# Substitutions in a helical minibinder modelled against TfoX

The starting design was a 94-residue helical minibinder directed at the bacterial competence protein TfoX. All structures and binding effects described here were inferred by computation, and none was observed experimentally.

Target sequence (possibly a single domain): MTRTDSLQEYVADQLAALDGVRFRRMFGGYGIYRGERFFGILHRGRLYFRAGEDDRGKYVAQGMKPFRPSARQTLTSYFEVPADVIEDSETLVAWAERALAATSAPGKKTRRRAAGRIAAASPAGRRRRT

Starting binder sequence: MTKEEIVEEVLKKAKNKFRDVIIFLVQVFLGLKEAEEVEKKFPDDETVAEYMDKVNDKFEEAEEKIKKKYGLTSGDMFSLFGKIMEIIEKLLNQ

Modelled complex:
């Protein structure tokens, strides 16, 4: 079982309260979708969510960066999800719901800042195999 | 919108570059739709699960050919897929 496979199992468990979330193996990782709405990427042991314009600030405030798999490709609409968000199922579900909203014609929403500190828990000792 | 219309609009946005990559990635999207529908109609069906595994194998084979042809990584493919999904979202939500 790879690190990305272990993360997929953990994230699936953390998102259990959000009905209909599916994971599909693709491109060496997993795509995350609900119905026809693709909103997440698991790649090389990291989780990325679709970030609407109103939500990018909360990712940046946590020091997260866009999905950049190579020097020539950056997907600026997807940002890494911080470890402390992944570890809190209620918060992760809330962020997933925002990501899903960003995959449709989003209405104007008052921008929410993550006003409180979200604990910056980078997973220590993350290992890469093969 | 039909599959052909989606492909044509995505190609237009990409200025008709990389036609085979775009067609493949649109087919990945359509495969997600089909898988969801099949799983709803035939829940817990072992024969359907085996069939879907074979469909996934064919997508993996096609992915490998495209990656070799264009010198792309799996991460590059994810990034391109995400960009195409944004285009499709706008086309389907208009």
């Amino acid at each position: 079982m790879t690190r990305t496979d272990s993360l997929q199992e953990y994230v699936a468990d953390q998102l259990a309260a959000l009905d209909g979330v599916r994971f599909r193996r693709m491109f060496g990782g997993y795509g995350i979708y609900r119905g026809e709405r693709f909103f997440g990427i698991l790649h090389r042991g990291r989780l990325y969510f679709r970030a609407g314009e109103d939500d990018r600030g909360k990712y940046v405030a946590q020091g997260m960066k866009p999905f950049r798999p190579s020097a020539r490709q950056t997907l600026t609409s997807y940002f890494e999800v911080p470890a402390d968000v992944i570890e809190d199922s209620e918060t992760l579900v809330a962020w997933a719901e925002r990501a899903l909203a960003a995959t449709s014609a989003p209405g104007k929403k008052t921008r929410r800042r993550a006003a409180g500190r979200i604990a910056a828990a980078s997973p220590a000792g993350r290992r890469r195999r093969t | 919108m039909t599959k052909e219309e989606i492909v044509e609009e995505v190609l237009k946005k990409a200025k008709n570059k990389f036609r085979d990559v775009i067609i493949f990635l649109v087919q990945v999207f359509l495969g997600l739709k089909e898988a969801e529908e099949v799983e709803k109609k035939f829940p817990d069906d072992e024969t359907v699960a085996e069939y879907m595994d074979k469909v996934n194998d064919k997508f993996e084979e096609a992915e490998e050919k495209i990656k070799k042809k264009y010198g792309l990584t799996s991460g590059d493919m994810f990034s391109l897929f995400g960009k195409i999904m944004e285009i499709i979202e706008k086309l389907l939500n208009q």

In the starting model, binder helices 2 to 4 gathered around a target loop bearing M26 and F27. Binder F24, L25, V28, E63, S74, M77, F78 and F81 met target F27, and F78 also reached Y30, I41, H43 and F67. Binder F81 and M85 rested on target F38. Around this largely hydrophobic centre, binder E36 and E39 formed salt bridges with target R22, and binder E89 with target R50.

Each mutant was built from, and compared with, the best design so far. Substituted positions always belong to the binder.

## F29->N/E36->K/S74->K

Predicted affinity fell sharply with F29->N/E36->K/S74->K. No reliable complex emerged, leaving only the old contacts to interpret. K36 put a positive charge where glutamate had paired with target R22, and K74 put a long, charged chain where serine had met target F27. Either could be unfavourable, as could losing the bulk of F29, which had only grazed the target.

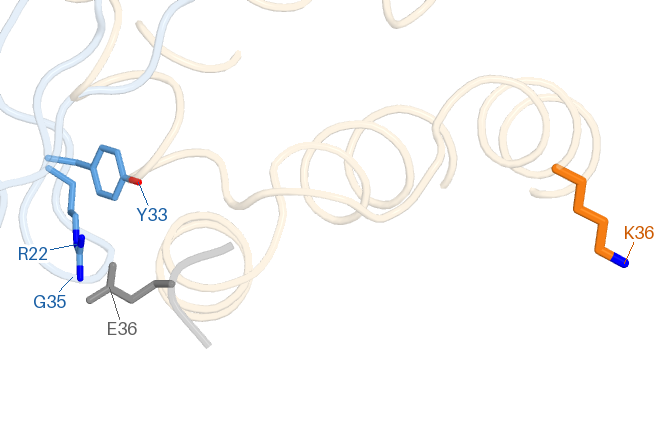
E36->K, laid onto the earlier pose near target R22, Y33 and G35, with the old side chain gray, the new one orange and target residues blue. Here and below, any dashes link polar atoms that lie close in one sampled model; the text follows the consensus of the predictions, so the two can differ.

## D53->E/G82->L

The D53->E/G82->L mutant underperformed in silico. Neither residue at 53 held a stable target contact. G82 had only brushed target L75, whereas leucine reached target F38, F67, L75 and Y78. Binder D57 and E60 gained salt bridges with target R25, but binder G71 and D76 lost contacts with target R72 and Q73. The added bulk may have displaced helix 4.

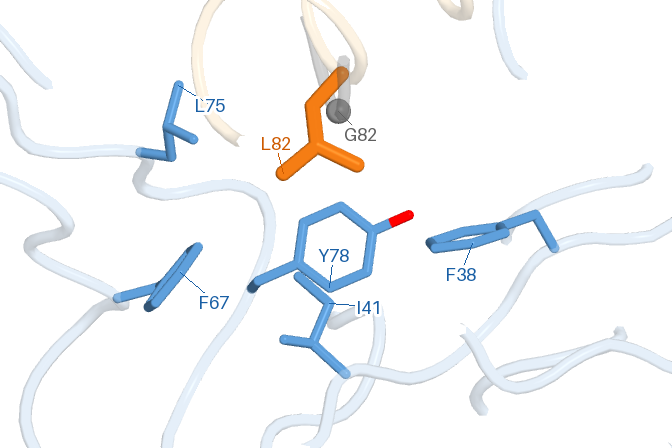
G82->L beside target F38, I41, F67, L75 and Y78.

## S74->A/M77->F/F81->Y

S74->A/M77->F/F81->Y was expected to give a much weaker binder. The pose changed, and all three positions left target F27. A74 met target L75, F77 had no lasting partner, and Y81 lay against target R24 and M26, hydrogen bonding to the R25 backbone. The original side chains probably fitted around F27 better, though their contributions could not be separated.

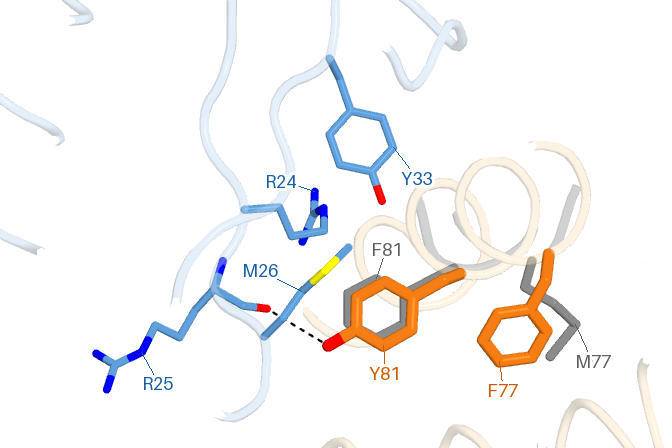
F81->Y and M77->F near target R24, R25, M26 and Y33, with the old binder laid onto the new pose.

## L32->F/E37->K

L32->F/E37->K left predicted affinity essentially unchanged. Phenylalanine met the same target residues as leucine, R24, M26 and Y33, suggesting room for either hydrophobic side chain. Position 37 engaged the target with neither charge. The starting design was kept.

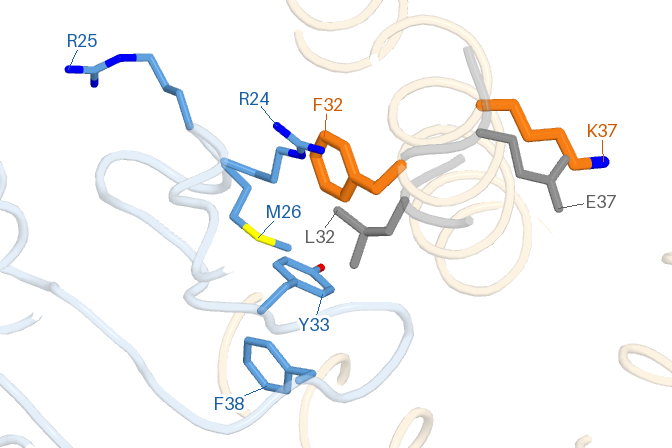
L32->F and E37->K with target R24, R25, M26, Y33 and F38.

## L32->F/E39->N

The L32->F/E39->N mutant performed about as well in silico as the starting design, which was again retained. F32 kept target R24 and Y33 but lost M26. Neutral N39 gave up the salt bridge to target R22, so that charge pair appeared dispensable.

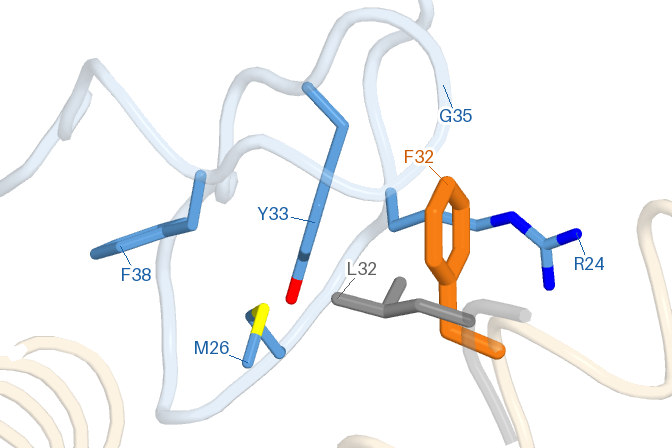
L32->F among target R24, M26, Y33, G35 and F38.

## K17->Y/E37->K/E39->N

Predicted affinity rose with K17->Y/E37->K/E39->N, and this mutant became the best design so far. N39 lay against target R22 in place of the salt bridge, while positions 17 and 37 had no persistent target contact before or after. The contacts did not explain the gain. K17->Y was the only substitution not already seen in a neutral pair, but it was never tested alone.

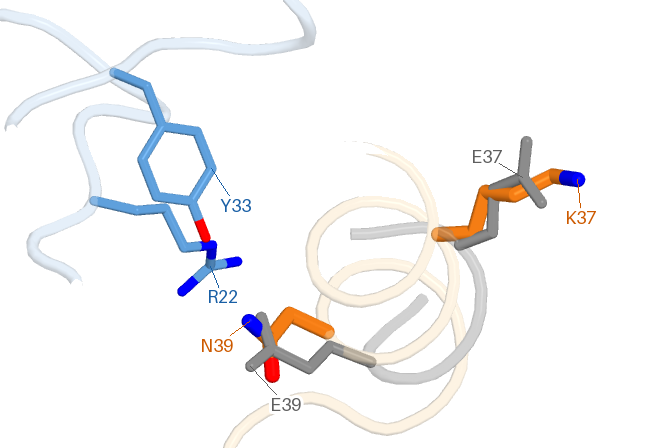
E39->N and E37->K near target R22 and Y33.

## K33->L/E36->K/Q94->A

K33->L/E36->K/Q94->A was expected to reduce affinity greatly. The binder could not be placed with confidence. K33 had rested on target E36, a poor neighbour for leucine, and binder E36 had paired with target R22, which a lysine would tend to repel. Q94 had been outside the interface. Suspicion fell again on K36, though it was not isolated.

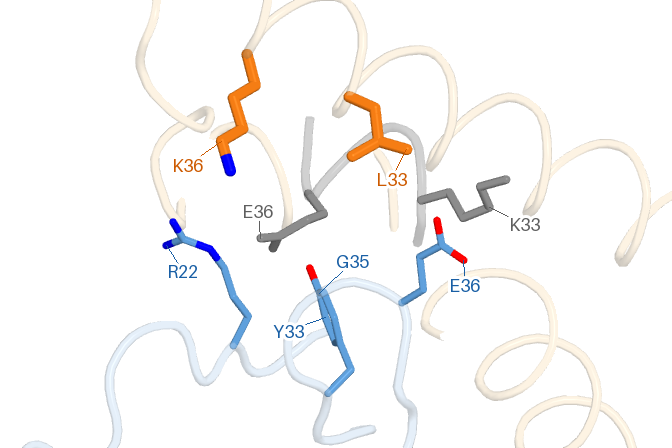
E36->K and K33->L, laid onto the earlier pose beside target R22, Y33, G35 and E36.

## L32->F/F78->W

Predicted affinity fell with L32->F/F78->W. F32 exchanged target M26 for F38. W78 added target F38 and P69, and hydrogen bonded to H43 and the F27 backbone, but left G29 and G31. Meanwhile binder F24 and V28 came away from target F27. Because L32->F had seemed harmless in other pairs, the likelier cause was the larger indole ring disturbing the surrounding fit.

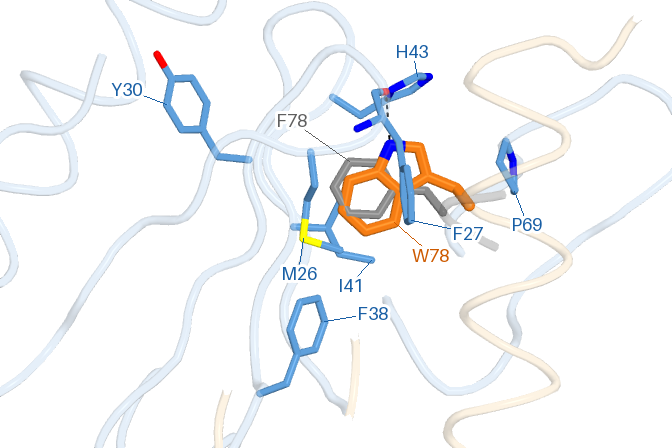
F78->W amid target M26, F27, Y30, F38, I41, H43 and P69.

## M77->A/M85->R

The M77->A/M85->R mutant underperformed severely in silico. It yielded no dependable pose. The methionines had covered target F27 and F38, respectively. Alanine would leave a gap at the first ring and arginine would bring a charge to the second, so either could have spoiled the hydrophobic centre.

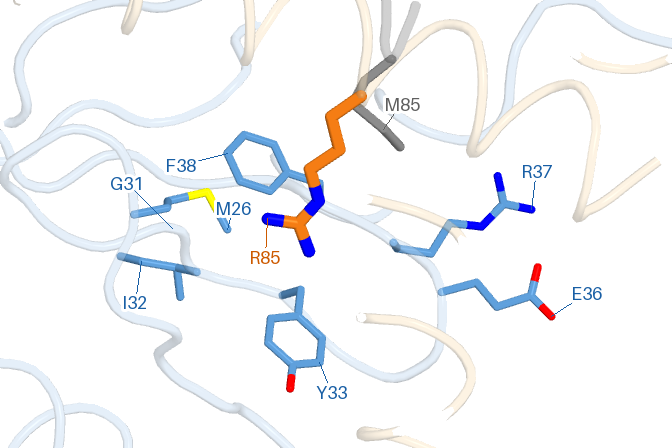
M85->R, laid onto the earlier pose near target M26, Y33, E36, R37 and F38.

## E36->H/E63->I

A far weaker binder was expected from E36->H/E63->I. H36 met target G35 and E36 but had no salt bridge to R22. I63 still touched target F27, yet binder F24 and V28 lost that ring, and binder L32 lost target M26. The hydrophobic isoleucine evidently did not secure F27, and helix 2 may have shifted.

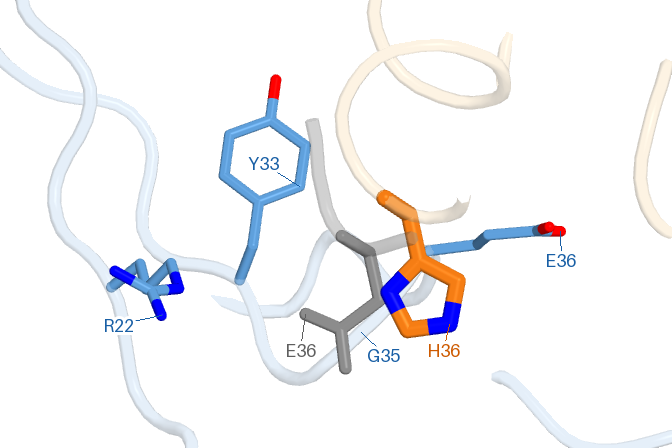
E36->H beside target R22, Y33, G35 and E36.

## N56->E/E63->D

N56->E/E63->D outperformed the best design so far in silico and replaced it. N56 had hydrogen bonded to target R24. E56 instead lay along R24, hydrogen bonded to the R25 backbone and formed a salt bridge with its side chain. Binder D53 and E60 also engaged R25, while the shorter D63 stayed on target F27. Some contacts lapsed, including the hydrogen bond from binder D76 to target S70. An acidic patch around the positive R25 plausibly explained the gain, although D63 may have contributed.

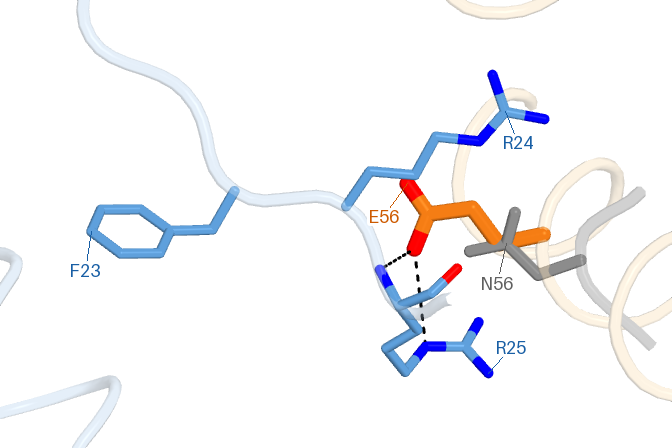
N56->E beside target F23, R24 and R25.

## N39->E/E56->N/D63->E

Restoring three starting residues through N39->E/E56->N/D63->E lowered predicted affinity. E39 formed salt bridges with target R22 and R24, and E63 remained on F27. N56, however, had no stable partner, and binder D53, D57 and E60 lost contacts with target R25. This supported the inference that engaging R25 mattered more than charge pairing at position 39.

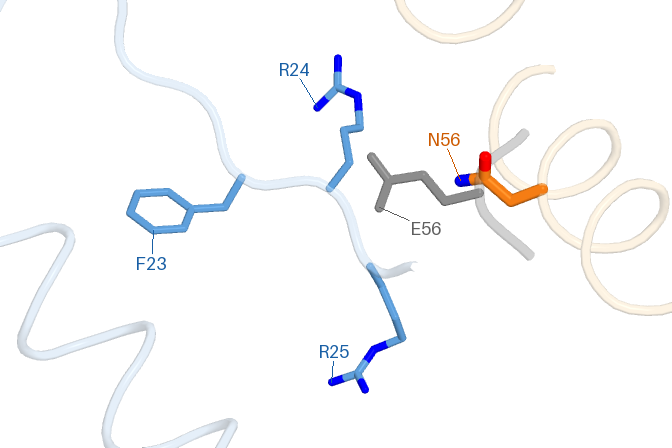
E56->N beside target F23, R24 and R25.

## A35->V/D53->E/D76->N

Predicted affinity dropped steeply with A35->V/D53->E/D76->N. No trustworthy arrangement of the chains was found. D53 had held target R25 through a salt bridge and a backbone hydrogen bond, which a longer acid might not reproduce. A35 had only skimmed target Y33, and D76 target P69, S70 and Q73. These contacts did not readily account for so large a loss.

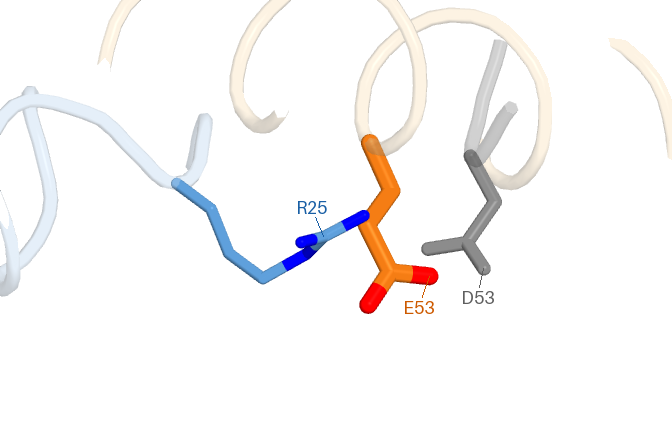
D53->E, laid onto the earlier pose next to target R25.

## L32->F/F78->W with E56 and D63 present

In this newer background, L32->F/F78->W was again expected to reduce affinity. F32 added target M26 and F38, and W78 traded target G29 for F38 and P69, this time without hydrogen bonds. Binder S74 and S79 lost hydrogen bonds to target H43 and Q73, and binder E86 eased away from target R50. The larger rings touched more of the target but seemingly unsettled helix 4.

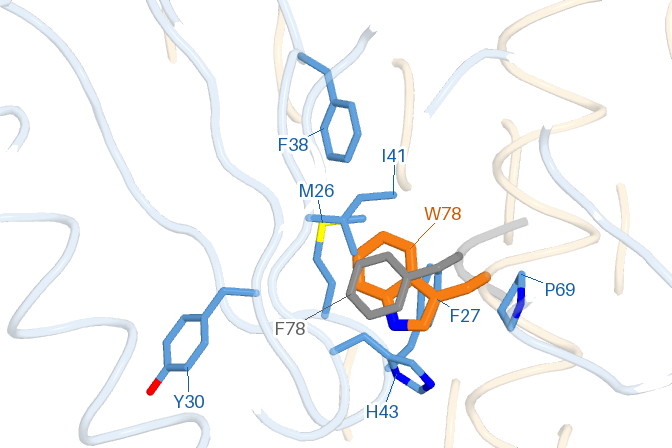
F78->W surrounded by target M26, F27, Y30, F38, I41, H43 and P69.

## N39->D/D53->E/F78->W

The N39->D/D53->E/F78->W mutant was expected to be a weaker binder. D39 gained a salt bridge to target R22, but E53 lost hold of R25 despite keeping its charge. W78 once more left target G29 and reached F38, while binder S74 lost its hydrogen bond to target H43. Both E53 and W78 were plausible causes.

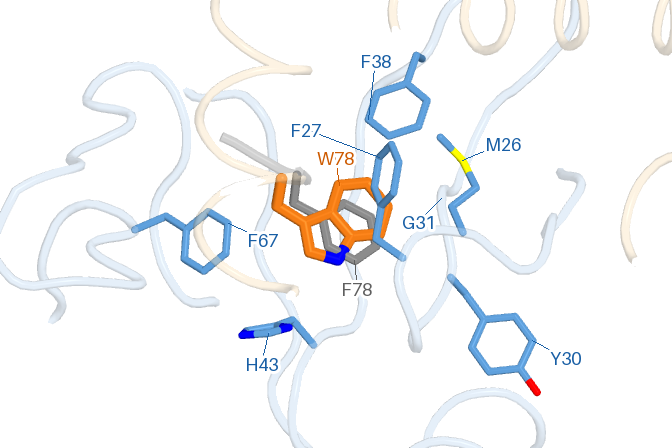
F78->W with target M26, F27, Y30, G31, F38, H43 and F67.

## G82->L/K90->E

G82->L/K90->E underperformed in silico. Position 90 stayed clear of the target with either charge. Leucine reached target F38, L75 and Y78, where glycine had hardly made contact, but binder S74 lost its bond to target H43 and binder E86 its packing on target R50. As with the earlier L82 mutant, filling this space appeared to cost contacts elsewhere along helix 4.

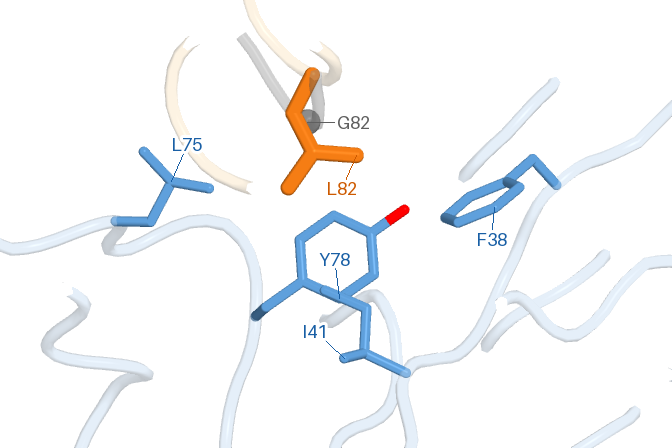
G82->L against target F38, I41, L75 and Y78.

## L25->E/F29->Y/E89->S

L25->E/F29->Y/E89->S was expected to reduce affinity drastically. Modelling gave no credible complex. E25 introduced a charge where leucine had lain against target F27, and S89 removed the acid that had paired with target R50. Y29 added a hydroxyl at a marginal contact with target E36. The first two offered the readier explanations, but none was isolated.

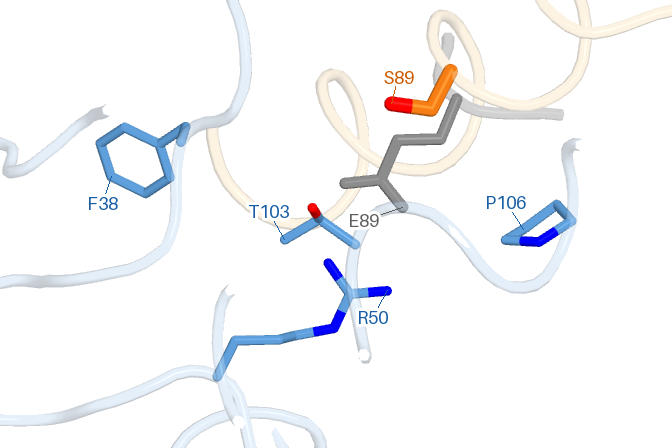
E89->S, laid onto the earlier pose near target F38, R50, T103 and P106.

## The final design

The best design overall carried K17->Y/E37->K/E39->N/N56->E/E63->D. It was expected to be a much stronger binder than the starting design, and its interface was predicted with confidence.

Final binder sequence: MTKEEIVEEVLKKAKNYFRDVIIFLVQVFLGLKEAEKVNKKFPDDETVAEYMDKVEDKFEEADEKIKKKYGLTSGDMFSLFGKIMEIIEKLLNQ

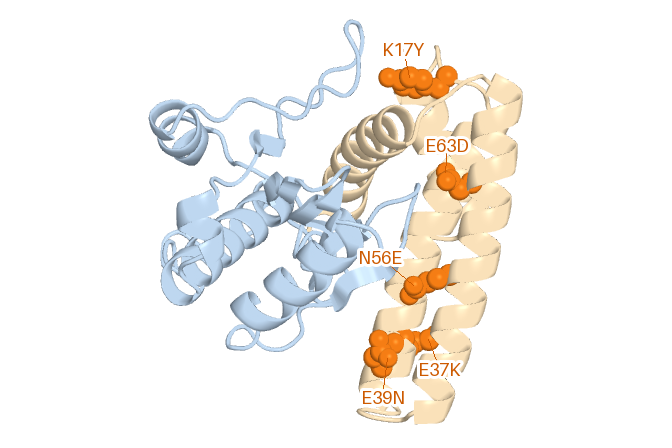
The whole final complex, with the target pale blue, the binder pale orange and side chains that differ from the start as orange spheres.

## What the predictions favoured against TfoX

The predictions favoured a close hydrophobic fit around target M26, F27 and F38, supplied by binder F24, L25, V28, M77, F78, F81 and M85. Position 32 appeared to accept leucine or phenylalanine. Phenylalanine was preferred at 78 and glycine at 82, since every mutant with W78 or L82 fared worse despite reaching new target residues.

At the rim, they favoured acids on helix 3 facing target R25, namely D53, E56, D57 and E60, with aspartate rather than glutamate at 53. The best model also had the small, polar S74 bonded to target H43 and the F27 backbone, S79 and K83 bonded to target Q73, and E89 paired with target R50. Position 39 did not need a charge. Glutamate seemed safest at binder position 36, as every mutant replacing it did far worse, although its salt bridge to target R22 was absent from the final model.

Because substitutions were always combined, these preferences remained inferences. They argued against placing charges in the hydrophobic centre, shortening its methionines, or enlarging positions 78 and 82 merely to touch more of the target.